Mutations at the interface between a nanobody and a DUF2190 family protein

A surface of short aliphatic side chains and glycines, mixed with polar groups, poses a problem of fit: a binder must cover the nonpolar parts closely without depriving the polar ones of hydrogen bonds. Here that surface belongs to a DUF2190 family protein from an Anaerolineae bacterium, and the binder is a nanobody. All structures and changes in binding are predictions rather than measurements.

Target sequence: MSDLNITAASVVPADTSTTIARGTAGGSITAGQVVYADPADNYRIKPAQATDEDEANNVVGIALNGAYSGQPIAYATSGDVTFNSAFTAASLYVLSGENAGGIAPSADLDDSTNTWYGVVLGIATSATNLRLGITKSGAKNP

Starting nanobody: EVQLVESGGGVVQPGGSLRLSCVASRISFFEFFVAWYRQTPGNQRDWLATILSADVTAYADSVKGRFTVSRDNAKNTVYLQMNSLRPEDTALYYCRDVLLGYWGQGTLVTVSS

Here is the predicted structure of the unmutated complex.
Amino acid sequence: MSDLNITAASVVPADTSTTIARGTAGGSITAGQVVYADPADNYRIKPAQATDEDEANNVVGIALNGAYSGQPIAYATSGDVTFNSAFTAASLYVLSGENAGGIAPSADLDDSTNTWYGVVLGIATSATNLRLGITKSGAKNP
Amino acid sequence: EVQLVESGGGVVQPGGSLRLSCVASRISFFEFFVAWYRQTPGNQRDWLATILSADVTAYADSVKGRFTVSRDNAKNTVYLQMNSLRPEDTALYYCRDVLLGYWGQGTLVTVSS
């Protein structure tokens, strides 16, 4: 298991250049989770998992606050997000198939035991900072 | 498999400029994420810059403001523009596929008067 351990209280936009979008939560979310907008549920915002093709295809960003279903949610779509010290600088990070909303090192896409749909999240610029560049790199099937 | 070929190295005077190229084969646009590194004899490879897209790049502090990474998707090529070169920039320069970890063979840059 290579999913990053994210401390929700540490998750903030890195500066005023971070692009923030807002929506309505469609489930339980904690700050730092990767989220998607569910077109089948009025585009409500939910934690995404790389094992689900629809979730992976609809990833929109990183949650910036905790929420329960029906509550407002803010999420970063581009720019830099600050976390606890969980990253390796220069490394690439992807949506996890291990846990809903999880962030994993890109090397986990090379794990032959699972079908993960590839979603690149961004580059770590330091141990605490992820520069978002959300890119769906295609399906990875067993 | 991915093949990466660096080119553009050479000898340049201090204060000069060079543009390095990294050409990839057998990579789609969505899989072509490149980082540049350099290495001096007896030392580890040092990360310099990474590009995901035209708008998403990152640089090591040692080269920020002097080096610029860019890409031309039509040519499957990433560039490293190096300006204001100094003797300490003398090194073997490598490109690396960040997603899969493949390395090119390197191109030598010598900054000398």

Numbering is sequential along each chain and follows no antibody scheme. Every mutation is in the nanobody, and each step begins from the running best, initially the starting design.

Step 1 makes V56N in CDR2, where valine rests against target R131 and G133. The result is a large predicted loss, and no reliable pose emerges. An amide is probably a poor substitute for a nonpolar contact here.

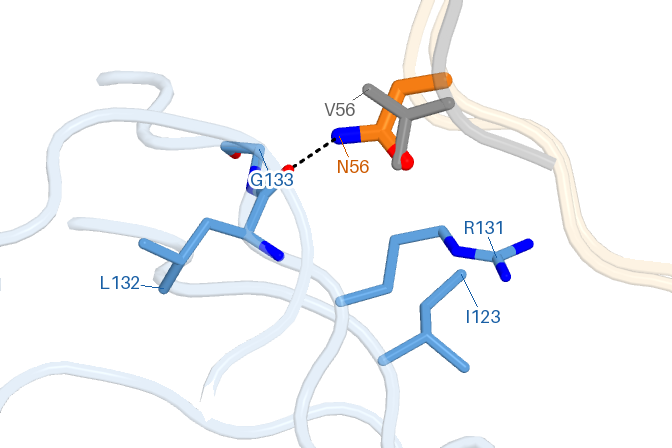
V56N beside target I123, R131, L132 and G133, with the old side chain gray, the new one orange and target residues blue. Only one of the repeated predictions is pictured each time, with dashes for its possible hydrogen bonds; the text goes by what most predictions agree on, which may be fewer bonds.

Step 2 combines T50D and T57P in CDR2. T50 touches target I123, and the T57 backbone hydrogen-bonds to target R131. The pair is expected to reduce affinity sharply, and the nanobody cannot be placed with confidence. A charge beside isoleucine, a backbone constrained by proline, or both could be responsible.

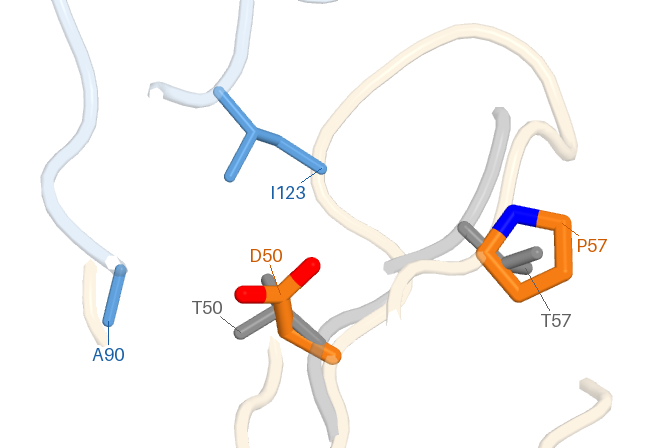
T50D and T57P, laid onto the earlier pose, with target A90 and I123.

Step 3 pairs F30M in CDR1 with L99G in CDR3. F30 contacts target T135 and S137, while L99 meets target L92. The modelled interaction gets much weaker, with no dependable pose. Removing leucine's nonpolar surface may contribute, though the two effects cannot be separated.

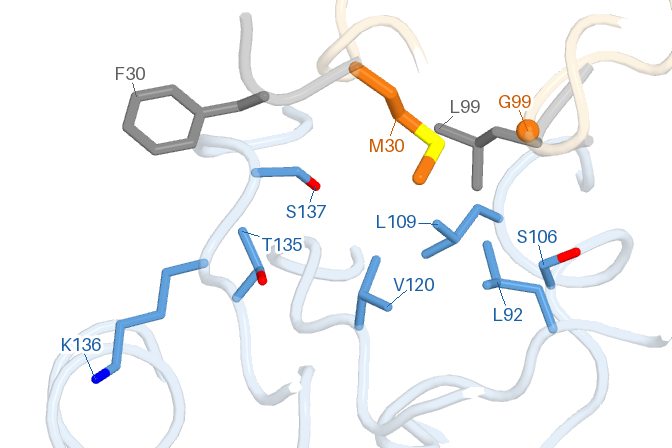
F30M and L99G, laid onto the earlier pose, near target L92, L109, T135 and S137.

Step 4 introduces F33I in CDR1 and L52G in CDR2. F33 lies against target V120, and L52 against target L92, G122 and I123. This is a far poorer predicted binder, and its placement is uncertain. Shrinking both side chains probably leaves the target's nonpolar strands poorly covered.

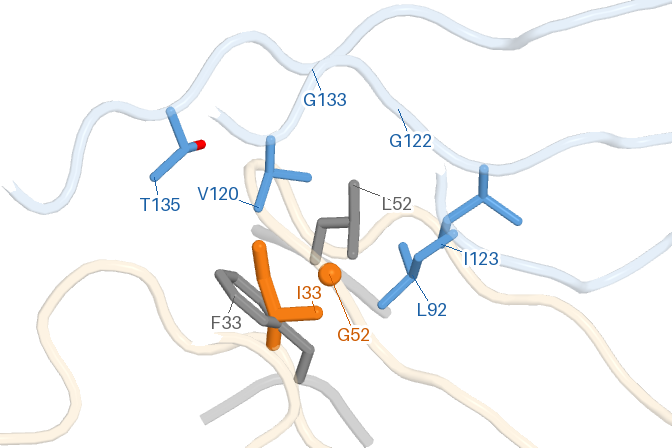
F33I and L52G with target L92, V120, G122 and I123.

Step 5 makes L52Q alone, replacing the same contacts with target L92, G122 and I123. Predicted affinity is essentially unchanged, and leucine stays. Glutamine touches target I123 and G133 and hydrogen-bonds to the G133 backbone and T135, while nanobody F29, F33 and V56 gain contacts. These additions may offset the loss of leucine's nonpolar tip.

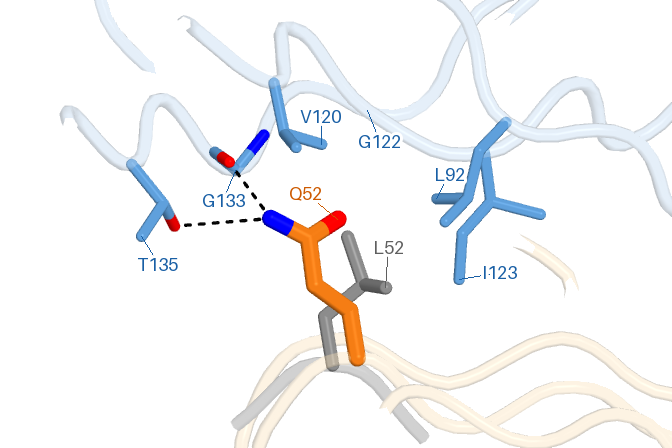
L52Q among target L92, G122, I123, G133 and T135.

Step 6 makes A54T in CDR2, where alanine has no consistent target contact. The mutation is expected to enhance affinity and joins the running best. Threonine only grazes target G133, I134 and T135, but nanobody S53 gains a hydrogen bond to target T135. Nanobody L52 trades target L92 for G133, which nanobody V56 releases. The benefit may therefore come from a resettling of the loop.

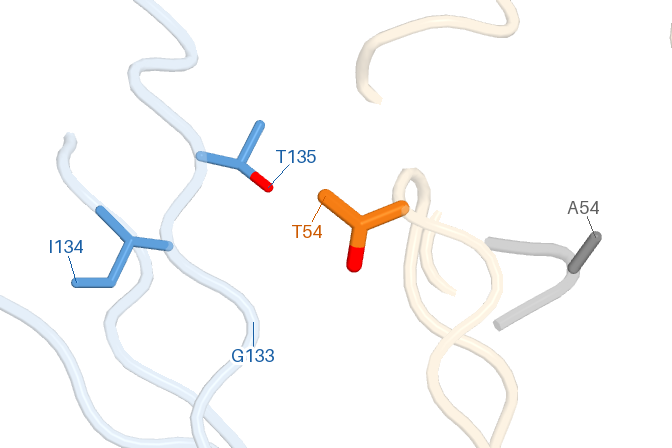
A54T near target G133, I134 and T135, with the old binder laid onto the new pose.

Step 7 tests V56T, at the valine lying against target R131. The modelled interaction gets weaker. Threonine keeps that contact, although nanobody F30 loses target S137. Because threonine nearly matches valine in shape, this result, like V56N, suggests that polarity is unwelcome here.

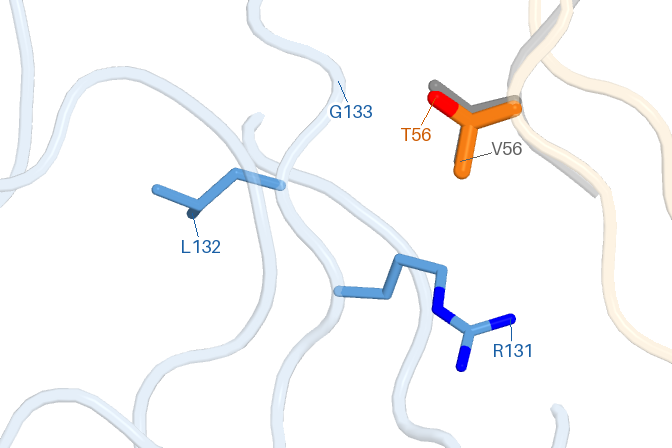
V56T beside target R131, L132 and G133.

Step 8 makes V98F in CDR3, where valine touches target L92. The variant is a poorer predicted binder. Phenylalanine still meets L92 but finds no new partner, so the ring may be bulk that the site accommodates badly.

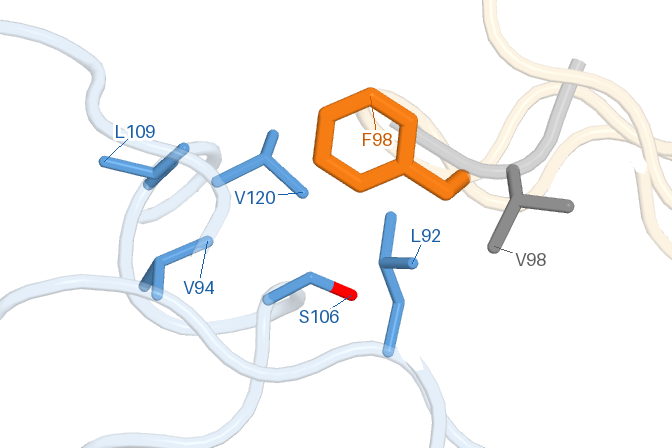
V98F with target L92, V94, S106, L109 and V120.

Step 9, F33Y, adds a hydroxyl to a ring that now contacts target L92, V120 and T135. Predicted binding stays about level, and phenylalanine is retained. Tyrosine keeps L92 and V120 but not T135, and nanobody F30 loses target S137. The ring's nonpolar contacts seem to matter most.

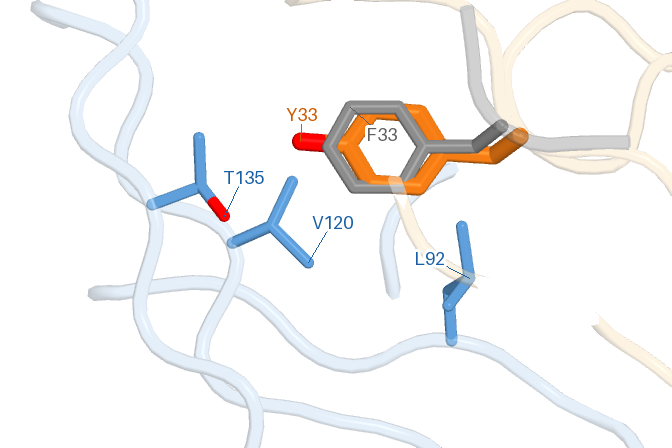
F33Y against target L92, V120 and T135.

Step 10 combines F29W in CDR1 with V98L. F29 has no lasting target contact, and V98 touches target L92. A large predicted gain follows, and both mutations are carried forward. Tryptophan spreads across target L109, G118, K140, N141 and P142. L98 keeps target L92 and adds a backbone hydrogen bond to target S106, while nanobody L52 and A58 lose target G133 and I123, respectively. The broad indole plausibly helps by covering loop surface, but this step cannot divide the credit.

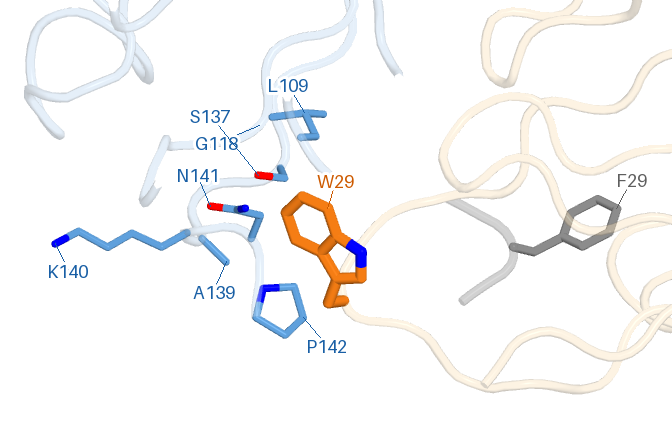
F29W near target L109, G118, K140, N141 and P142, with the old binder laid onto the new pose.

Step 11 makes W29Y and L99F. W29 spans the patch just described, and L99 now touches target L109. Together they are expected to reduce affinity greatly. F99 reaches target L109 and V120, but Y29 holds no stable contact, and nanobody F30 loses target G118, T135 and S137. Disengagement of this part of CDR1 is a likely cause, though either mutation could contribute.

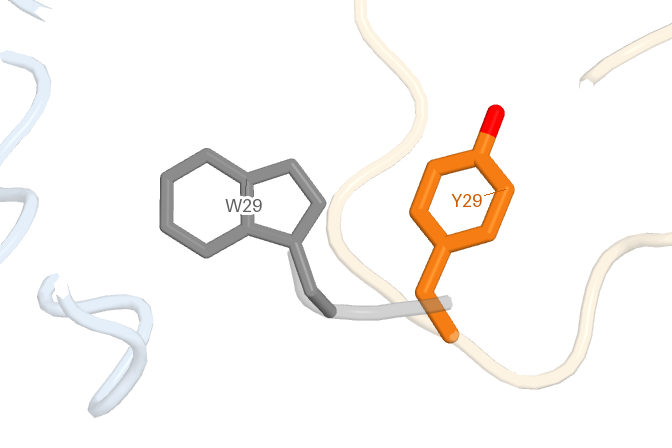
W29Y, with the old binder laid onto the new pose and no target residue near enough to draw.

Step 12 makes F30H, replacing a ring that meets target G118, V120, T135 and S137. The outcome is a predicted loss. Histidine finds no regular partner, and nanobody W29 loses target L109, K140 and N141. The more polar ring may sit poorly here and unsettle its neighbour.

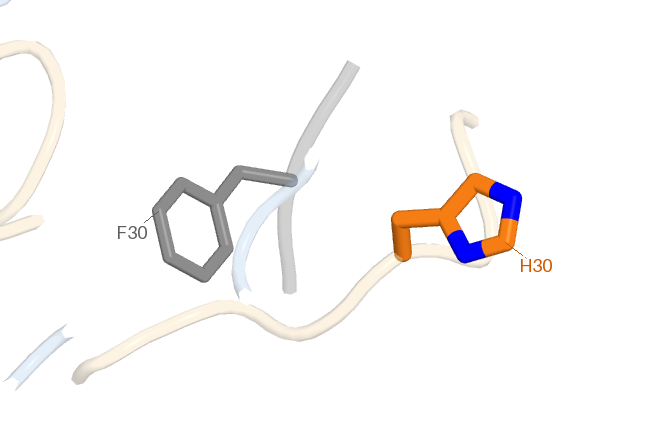
F30H, with the old binder laid onto the new pose and no target residue within drawing range.

Step 13, F30G, replaces the same ring over target G118, V120, T135 and S137. The modelled interaction gets stronger, and this variant becomes the running best. Glycine makes no persistent contact; nanobody L100 gains target P142, and W29 loses target K140. These contacts hardly explain the gain. Glycine may let the loop settle around W29 in a way that neither phenylalanine nor histidine allows.

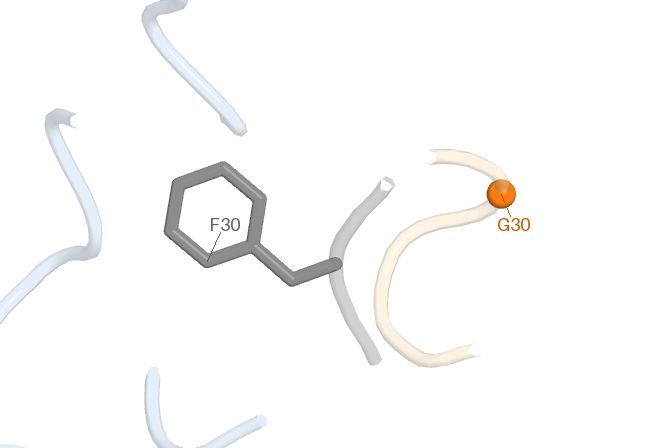
F30G, with the old binder laid onto the new pose and no target residue close enough to show.

Step 14 makes L52I, where leucine now rests on target G122 and I123. The predicted loss is large. Isoleucine keeps both contacts and adds target L92, and nanobody W29 regains target K140, but the hydrogen bond from nanobody S53 to target T135 disappears. Branching next to the backbone, which leucine and glutamine both lack, may displace CDR2.

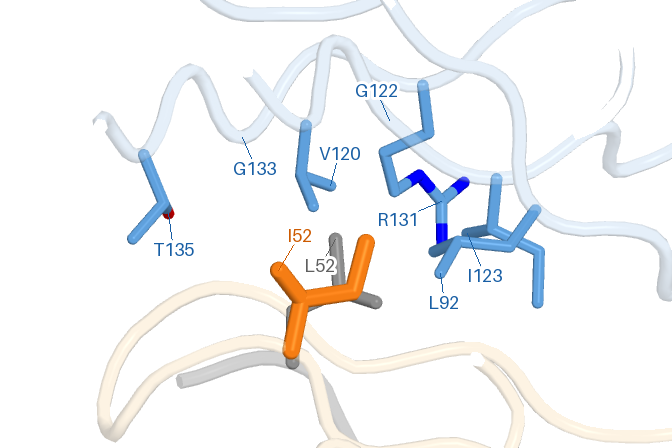
L52I among target L92, G122, I123 and T135.

Step 15 makes W29F, at a tryptophan now covering target L109, G118, S137, A139 and P142. The mutation is expected to reduce affinity. Phenylalanine touches target L109, A139 and K140, and nanobody L100 loses target P142. This isolated change supports a role for tryptophan itself, probably because its larger ring spans more of the patch.

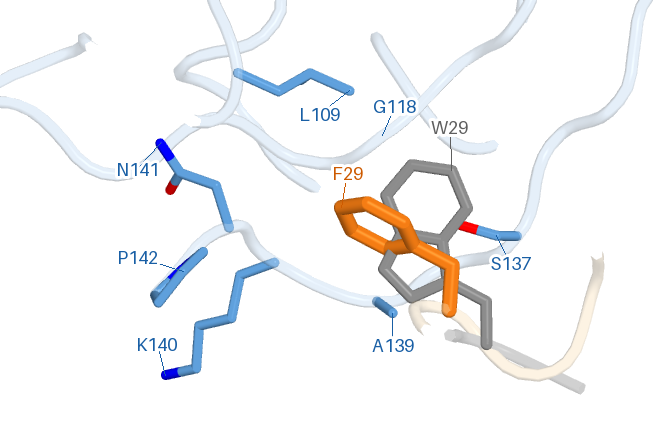
W29F with target L109, G118, S137, A139, K140 and P142.

Step 16 tests L52P at the leucine over target G122 and I123. The variant is a much poorer predicted binder, with no trustworthy pose. Proline has less reach and restricts the backbone, which may distort CDR2.

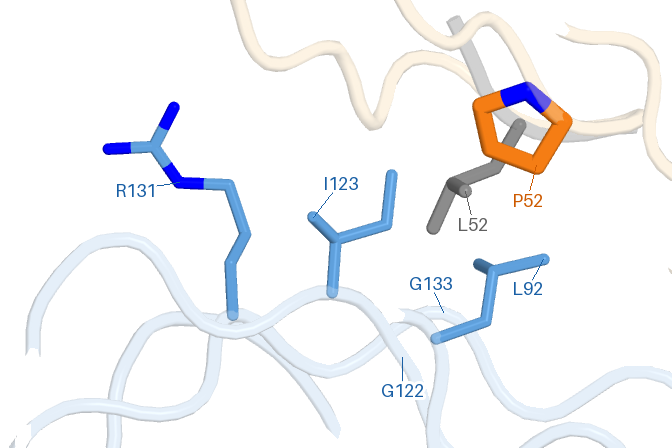
L52P near target L92, G122, I123, R131 and G133.

Step 17 makes A58M in CDR2, where alanine just brushes target I123, T125 and R131. The modelled interaction gets far weaker. Methionine contacts target A90, I123, A124 and T125, so lost contact is not the explanation. The longer side chain may crowd a narrow gap.

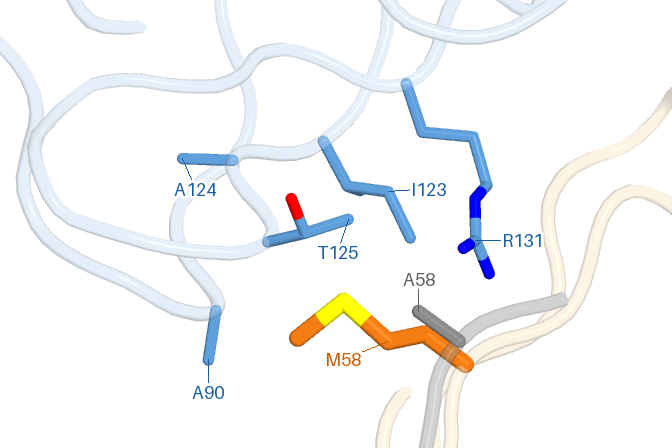
A58M beside target A90, I123, A124, T125 and R131.

Step 18 combines F33N and L99H. F33 covers target L92, V120 and T135, and L99 touches target L109. A large predicted loss results. Histidine keeps L109, but asparagine only skims V120. Nanobody A58 gains target I123, whereas L52 loses it, W29 loses target L109, and S53 loses its hydrogen bond. Polar groups probably suit this nonpolar surface badly, although neither mutation is tested alone.

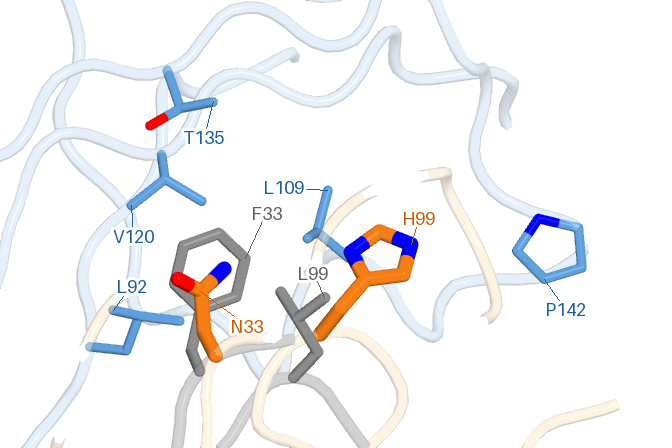
F33N and L99H with target L92, L109, V120, T135 and P142.

The best design overall carries F29W, F30G, A54T and V98L. It is a far better predicted binder than the start, and its interface is modelled with confidence.

Final nanobody: EVQLVESGGGVVQPGGSLRLSCVASRISWGEFFVAWYRQTPGNQRDWLATILSTDVTAYADSVKGRFTVSRDNAKNTVYLQMNSLRPEDTALYYCRDLLLGYWGQGTLVTVSS

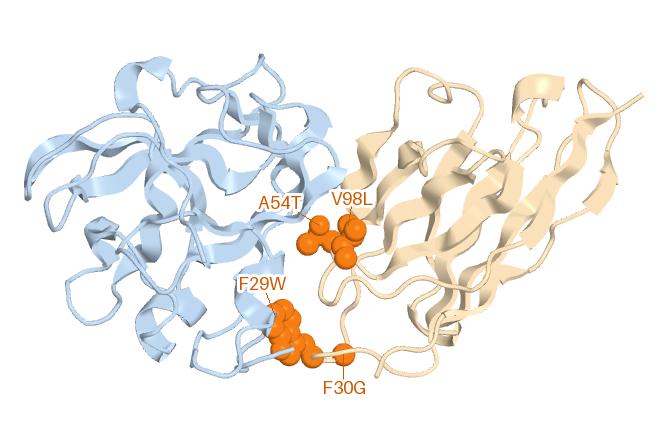
The final complex, with the target pale blue, the nanobody pale orange and side chains that differ from the start as orange spheres.

The predictions favor nonpolar coverage of the target's strands, extended onto the neighbouring loops. In CDR1, that means tryptophan at 29 over target L109, G118 and P142, glycine beside it at 30, and phenylalanine or tyrosine at 33 over target L92 and V120. In CDR3, leucines at 98 and 99 meet target L92 and L109, although their individual contributions are not isolated. In CDR2, the predictions favor leucine or glutamine at 52 against target I123, threonine at 54, valine at 56 against target R131, and a small residue at 58, with the hydrogen bonds from S53 to target T135 and from the T57 backbone to target R131 preserved. They disfavor isoleucine or proline at 52, polar residues at 56, histidine at 30, methionine at 58 and phenylalanine at 98, even where the replacement touches more of the target.